Nanobody variants against Pediococcus acetyl-CoA carboxytransferase

Target, acetyl-CoA carboxytransferase from Pediococcus: MGMVIILKNDLATKIKLVRSSDRVTAQRLIKSMFNDVIELHGDHINGDDHALFSGIGRLGKIPVTLFAVDRGQTVTERQDKNGGAVRASGYRKAIHGLKLAERFNRPVISFLNMPGADASVDSENEGQSKMIADMIAAMGAATVPNLVIIVGEGHSGGALAFANANRIIMLENALFSVAAPEAMAAILRNNDLKEVVPMTASKLLDIKLVDQVINEDQNLVKNLRVAIVEWLDDFSSVSEAKLVDQRYQKFIDVLNFWNEM

Starting nanobody, numbered sequentially along the chain: QVQLQESGGGVVGPGGSLRLACAFSGRTSGLVLMAWFRQTPGEERDFVAAIFWLLGPTSYGDFVEGRFTITRDNAKNTVNLQMNFLKPEDTADYYCAAYDISASGQLELYWGQGTQVTVSS

Computed backbone of the complex, before any changes:
Amino acid sequence: MGMVIILKNDLATKIKLVRSSDRVTAQRLIKSMFNDVIELHGDHINGDDHALFSGIGRLGKIPVTLFAVDRGQTVTERQDKNGGAVRASGYRKAIHGLKLAERFNRPVISFLNMPGADASVDSENEGQSKMIADMIAAMGAATVPNLVIIVGEGHSGGALAFANANRIIMLENALFSVAAPEAMAAILRNNDLKEVVPMTASKLLDIKLVDQVINEDQNLVKNLRVAIVEWLDDFSSVSEAKLVDQRYQKFIDVLNFWNEM
Amino acid sequence: QVQLQESGGGVVGPGGSLRLACAFSGRTSGLVLMAWFRQTPGEERDFVAAIFWLLGPTSYGDFVEGRFTITRDNAKNTVNLQMNFLKPEDTADYYCAAYDISASGQLELYWGQGTQVTVSS
Repeated sequence: MGMVIILKNDLATKIKLVRSSDRVTAQRLIKSMFNDVIELHGDHINGDDHALFSGIGRLGKIPVTLFAVDRGQTVTERQDKNGGAVRASGYRKAIHGLKLAERFNRPVISFLNMPGADASVDSENEGQSKMIADMIAAMGAATVPNLVIIVGEGHSGGALAFANANRIIMLENALFSVAAPEAMAAILRNNDLKEVVPMTASKLLDIKLVDQVINEDQNLVKNLRVAIVEWLDDFSSVSEAKLVDQRYQKFIDVLNFWNEM
Repeated sequence: QVQLQESGGGVVGPGGSLRLACAFSGRTSGLVLMAWFRQTPGEERDFVAAIFWLLGPTSYGDFVEGRFTITRDNAKNTVNLQMNFLKPEDTADYYCAAYDISASGQLELYWGQGTQVTVSS
């Protein structure tokens, strides 16, 4: 069957695709689907991590909070964005944006293409592990609906922080895992691990770790916008307590799946 | 590395109470949450309760039905599970788990050795 052949050759091809300079960006998707987009800068401590966009916009008449991670398409952009590897100041900026979203009752939508959180000694000296854990907790406790869209890839606890959400959507060629960048490199060098570790959109949908997959055809923007509207409809009248409880149960299931339990 | 040690299990009659404790030692980098699971022989582990370490929201498995309460004690590095109105169906090995973000950004999961709870008439 054609699907089996696609899965067998799929991971290496998808990695090249999602890491290419031709990959659709979160910035372009946001520009295409939202109006009146305004970026909010800085963590009010150590400056402004350009790896993480934090802002507000409107989907039709509905105000939303937007987070986005893009890798950068030129050498200069990749340096400025740290290749999509979010630092502690980026997570602080995201936590601040989330608190504003709760205050102003805005649903939260995250768009990811990242290798994982920045793992440098400098980032850890700035409290990176704690900031990731704090973002995971803040997203889980959020009093407004939240959604994550994996545009390219999302790896490590850094991506998991945004995936603590009421719904997880992946583009059809996107990749999602809890593997940190170094662990991902080891997986890619090992043919047996590449076949066993499920991180593609279709595999994760089949085992119900991801809720929806959007095909990457000429209707991508339209279909993704429809999926966002459907998510808003599904969760806009859900109580705060039920939002939190649904995320908790979903997140525990995701964590347990990614461990060797 | 983080190590977990459960205590407080034992034998109790139906309707009785037990208080489980999970003490953790070692240095955490980014502690996310602590949880309790239970397991009977031949079954998968069932989620019992969880608490986010920083913000404190809790969650419980449906079978808990308001009978158990998870709490944390930061000063003692412990998480407690108060179990009231125990039923024979609660008989299981109870495991503590900790979810931590390492310095490399990797999610790490730590398990304790378990403590047996037996509810018998």

All structures and binding effects here are predictions rather than measurements, and they may be mistaken.

The first variant carried S102T in CDR3, where the serine made a backbone hydrogen bond with target S129. The change was predicted to be tolerated. Threonine kept the bond, and its extra methyl apparently mattered little. The starting design remained the parent sequence.

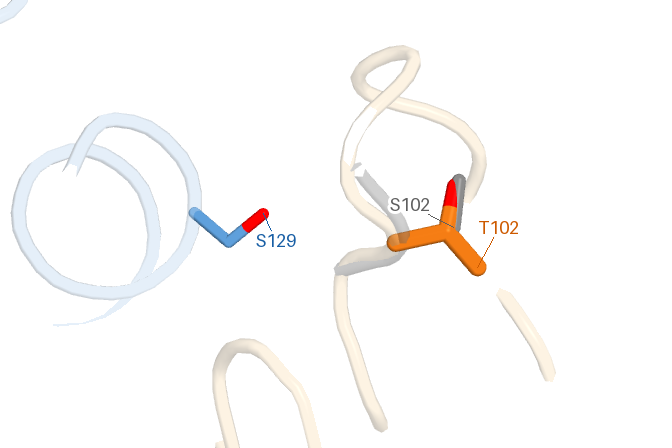
S102T beside target S129, with the old side chain gray, the new one orange and target residues blue. Throughout, dashed lines are the polar contacts of just the one model drawn; the text counts only contacts that most of the models share.

T58Q+S59A+S104T came next. In CDR2, S59 rested against target Y248 and T58 only grazed it, while S104 in CDR3 brushed target A119 and A180. The predicted stability of the complex was essentially unchanged, and the parent sequence was kept. Each new residue touched the same neighbors, suggesting that the hydroxyls at 58 and 59 were dispensable.

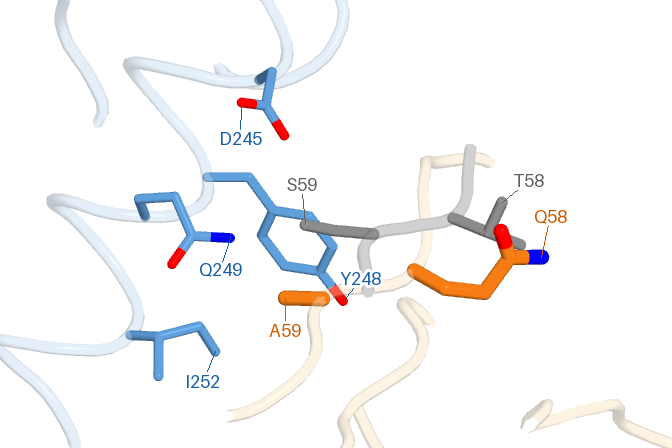
S59A and T58Q with target D245, Y248, Q249 and I252.

In S29N+G105D, the CDR1 serine had lightly touched target S129 and K130, and the CDR3 glycine had shared a main-chain hydrogen bond with target G157. The pair was predicted to stabilize the complex and became the parent sequence. D105 kept that bond and added hydrogen bonds to the backbone of target A117, G157 and G158, whereas N29 stayed peripheral. Exposed backbone amides in glycine-rich segments suit a carboxylate, so the aspartate is the likelier contributor, although neither change was tried alone.

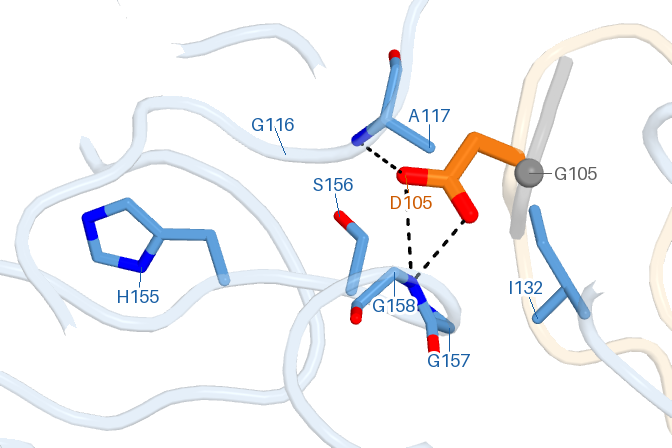
G105D among target G116, A117, I132 and H155 to G158.

S102W replaced the serine whose backbone bonded to target S129. The prediction was severely damaging, and the variant was dropped. No reliable binding mode emerged. Since threonine had been accepted, the indole was probably too bulky for this part of the loop.

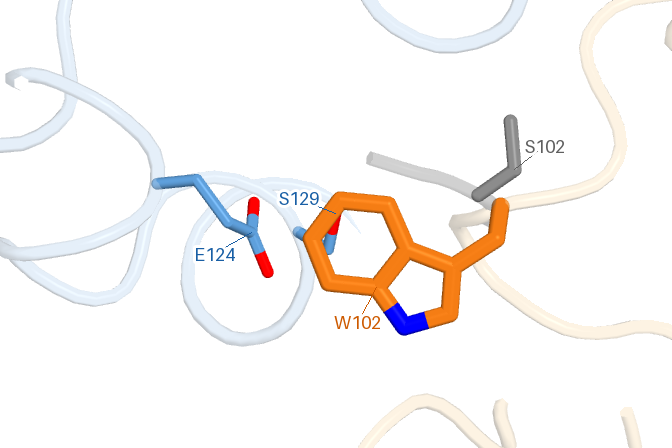
S102W laid onto the parent's pose, near target E124 and S129.

A50L+Y99D+L109F altered A50 in CDR2, which touched and hydrogen-bonded to target Y248, together with Y99 and L109 in CDR3, which lay against target L255 and N259, respectively. This combination was predicted to destabilize the complex greatly and was discarded. The nanobody could not be placed with confidence. A charge beside the nonpolar L255 or crowding at Y248 could be responsible, but the effects cannot be separated.

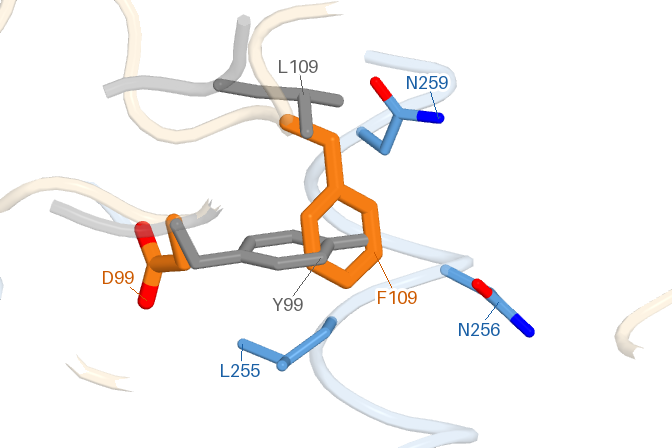
Y99D and L109F laid onto the parent's pose, with target L255, N256 and N259.

L31K+L54V+P57H followed. L31 in CDR1 skimmed target A133; in CDR2, L54 contacted target D134 and A137, and P57 leaned on target Y248 and made a backbone hydrogen bond to it. Together the changes were predicted to be highly damaging, so the parent sequence stood. There was no trustworthy structure to inspect. Losing the proline's constraint on CDR2 is one possibility, though either other change might have contributed.

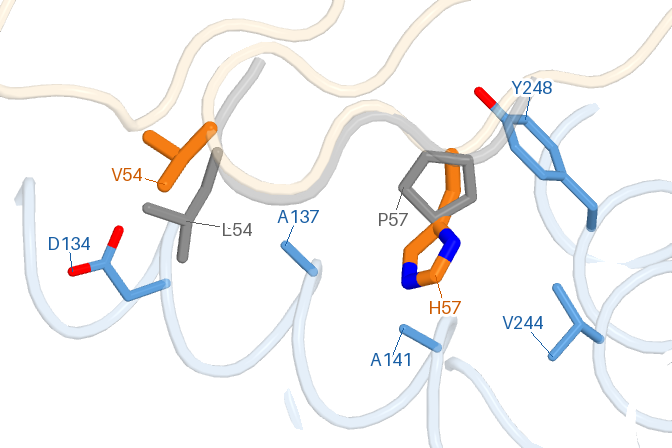
P57H and L54V laid onto the parent's pose, with target D134, A137, A141, V244 and Y248.

The next variant was F52L+I101V+L109F. F52 in CDR2 sat against target A137, Y248 and F251, I101 in CDR3 against target I132 and I136, and L109 against target N259. A large destabilization was predicted, and none of the changes was kept. L52 no longer reached F251, V101 lost I136 and a backbone bond to target S129, and D105 lost its main-chain bond with target G157. F109 did gain target L255. Shrinking the side chains at 52 and 101 plausibly underfilled the hydrophobic surface, but F109, also present in an earlier damaging combination, cannot be cleared.

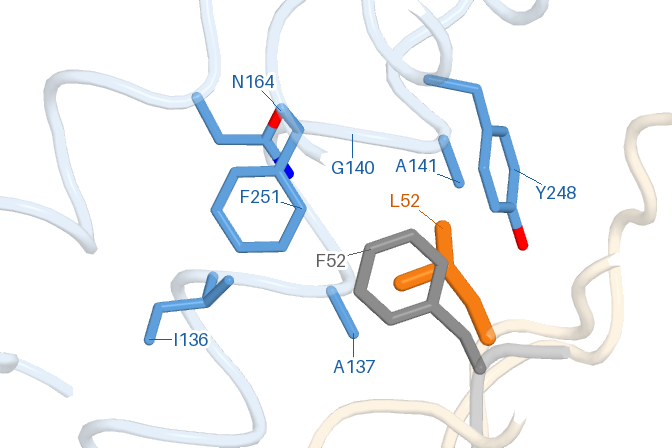
F52L with target I136, A137, G140, A141, N164, Y248 and F251.

N29S+G30P+L31F rewrote a stretch of CDR1 that had only glancing contact with target E124, S129, K130 and A133. It was predicted to be very damaging and was set aside. No convincing complex formed in the model, which the loss of such light contacts does not explain. Proline in place of glycine may have forbidden a backbone conformation the loop needed.

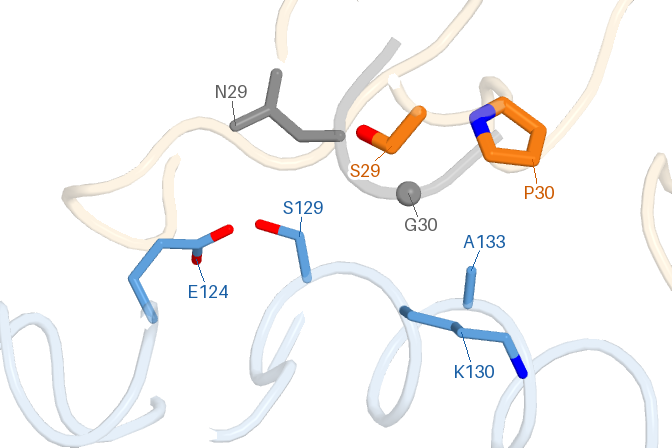
N29S and G30P near target E124, S129, K130 and A133.

P57E, on its own, replaced the CDR2 proline that nestled against target Y248 and bonded to it through the backbone. The change was predicted to destabilize the complex and was not retained. Glutamate still touched Y248, but the backbone bonds to that tyrosine from binder positions 50, 51 and 57 disappeared. The proline probably held the loop in shape, which would also fit the result with histidine.

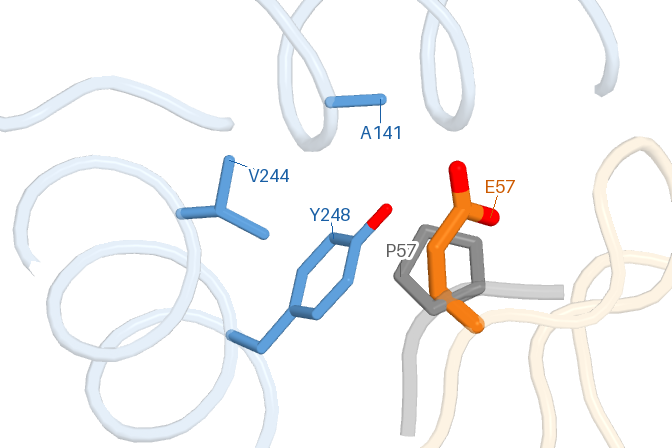
P57E with target A141, V244 and Y248.

R27K exchanged a CDR1 arginine that had no persistent contact with the target. It was predicted to be neutral, and the parent sequence stayed. Lysine likewise made no lasting contact, and it preserved the charge. Elsewhere, A50 lost its bond to target Y248 and F52 its contact with target F251, so these individual interactions seemed to count for little.

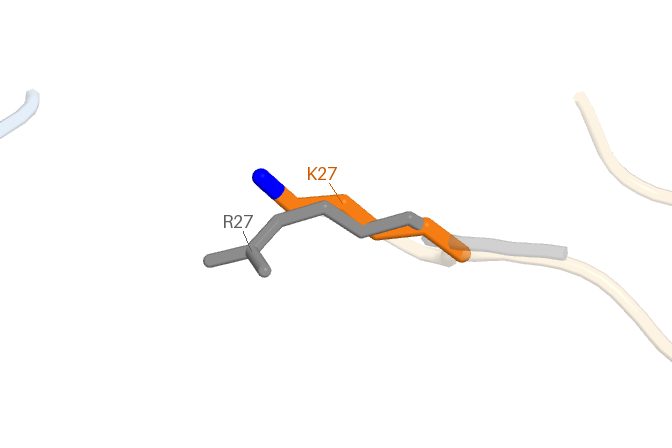
R27K, with no target residue close enough to be drawn.

L55G removed a CDR2 side chain that only brushed target A137, A138 and A141. The change was predicted to be strongly advantageous, giving a new parent sequence. Glycine made no steady contact itself, but F52 now reached target G140, P57 reached target A141 and framework F47 reached target Q249, while the bonds from A50 and I51 to target Y248 were lost. These shifts hardly account for so large a gain. Glycine may have relieved strain in the turn and let CDR2 settle against the helix.

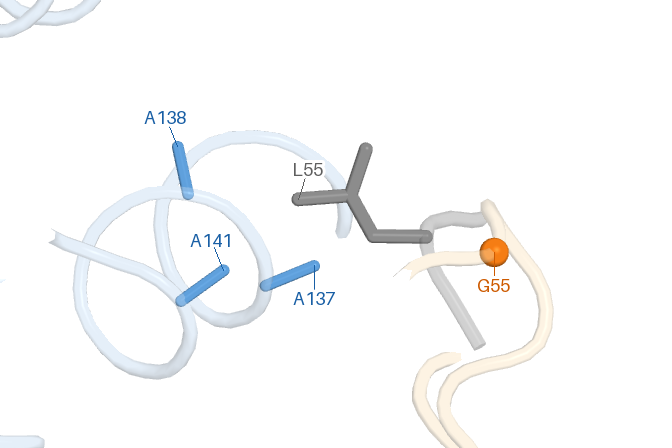
L55G beside target A137, A138 and A141.

S102W was then made in this background, again replacing the serine bonded to target S129. As before, it was predicted to destabilize the complex severely and was abandoned. The model again gave no dependable placement, supporting a local size limit that the change in CDR2 did not relieve.

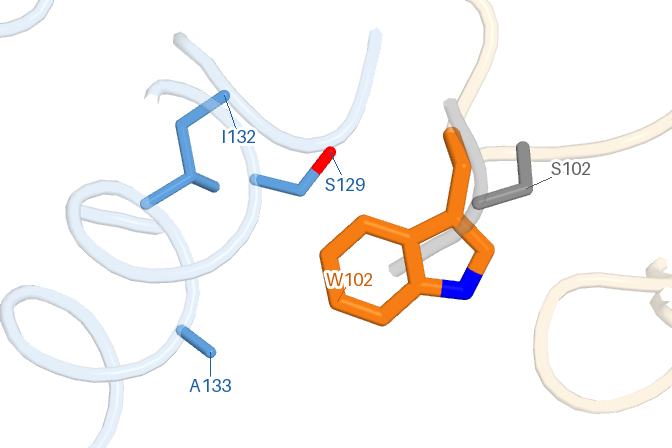
S102W laid onto the parent's pose, near target S129, I132 and A133.

A50I enlarged the alanine lying against target Y248. This was predicted to be damaging, and alanine was retained. Isoleucine reached target I252 as well, but F52 lost its contact with target G140 and its backbone bond to Y248, and framework E44 came close to the like-charged target E260. The extra bulk probably nudged the nanobody out of position, in keeping with the earlier variant containing A50L.

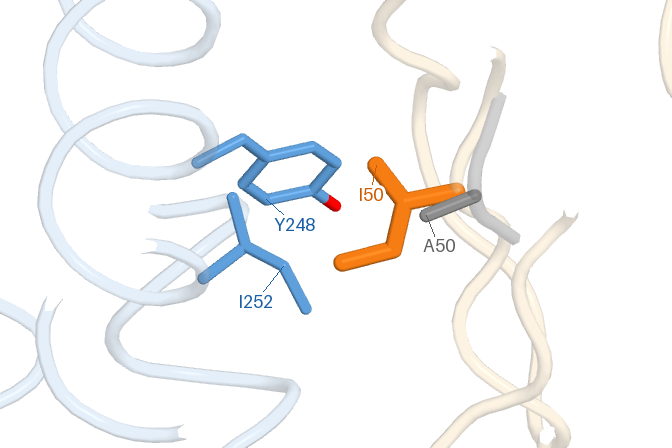
A50I with target Y248 and I252.

In I51V+F52W+L107I, I51 had only grazed target Y248, F52 had contacted target A137, G140 and Y248, and L107 in CDR3 had touched target L160 and L255. The combination was predicted to stabilize the complex and was carried forward. W52 kept the phenylalanine's contacts, extended to target A141, N164 and F251, and added hydrogen bonds to Y248 and the backbone of G140. I107 additionally reached target G157 and V178, binder L33 settled against target Y248, F251 and I252, and V51 remained marginal. An indole offers both a broad ring and a hydrogen-bond donor, which seems to suit this pocket, but its share of the gain was not isolated.

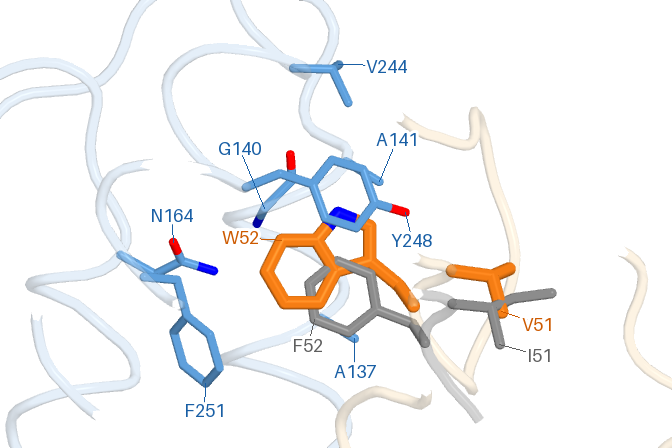
F52W and I51V with target A137, G140, A141, N164, V244, Y248 and F251.

That variant, S29N+I51V+F52W+L55G+G105D+L107I relative to the start, was the best overall. It had a confidently modelled interface and was predicted to form a far more stable complex than the starting nanobody.

Final nanobody: QVQLQESGGGVVGPGGSLRLACAFSGRTNGLVLMAWFRQTPGEERDFVAAVWWLGGPTSYGDFVEGRFTITRDNAKNTVNLQMNFLKPEDTADYYCAAYDISASDQIELYWGQGTQVTVSS

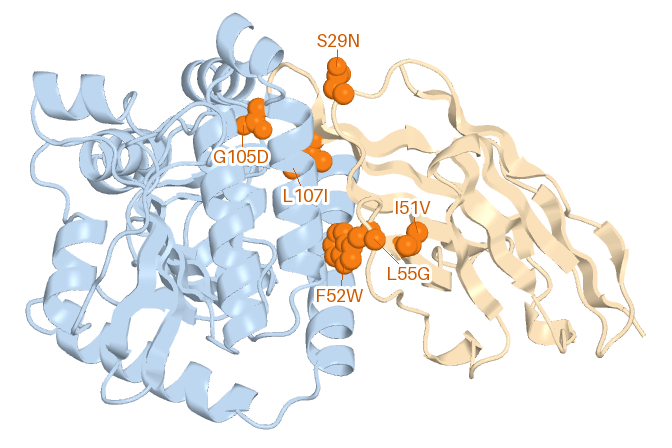
The whole final complex, with the target pale blue, the nanobody pale orange and the side chains that differ from the start as orange spheres.

For this target, the predictions favor hydrophobic coverage of the helices bearing I132 to A141 and Y248 to L255, together with a polar anchor in CDR3. On the binder, that means a large aromatic, preferably tryptophan, at 52, supported by a small residue at 50, glycine at 55 and proline at 57. Aspartate at 105 appears well matched to the backbone of target A117, G157 and G158. Nonpolar side chains at 32, 33, 101 and 107 and tyrosine at 99 complete the modelled core, although the preferences at 52, 99, 101, 105 and 107 rest on combined changes, and 32 and 33 were never varied.

Position 102 is best kept as serine or threonine, while 27, 58, 59 and 104 appear to accept modest changes. The predictions argue against bulk at 50 or 102 and against replacing P57. More tentatively, they discourage smaller side chains at 52 and 101, a charge at 99, phenylalanine at 109 and proline at 30.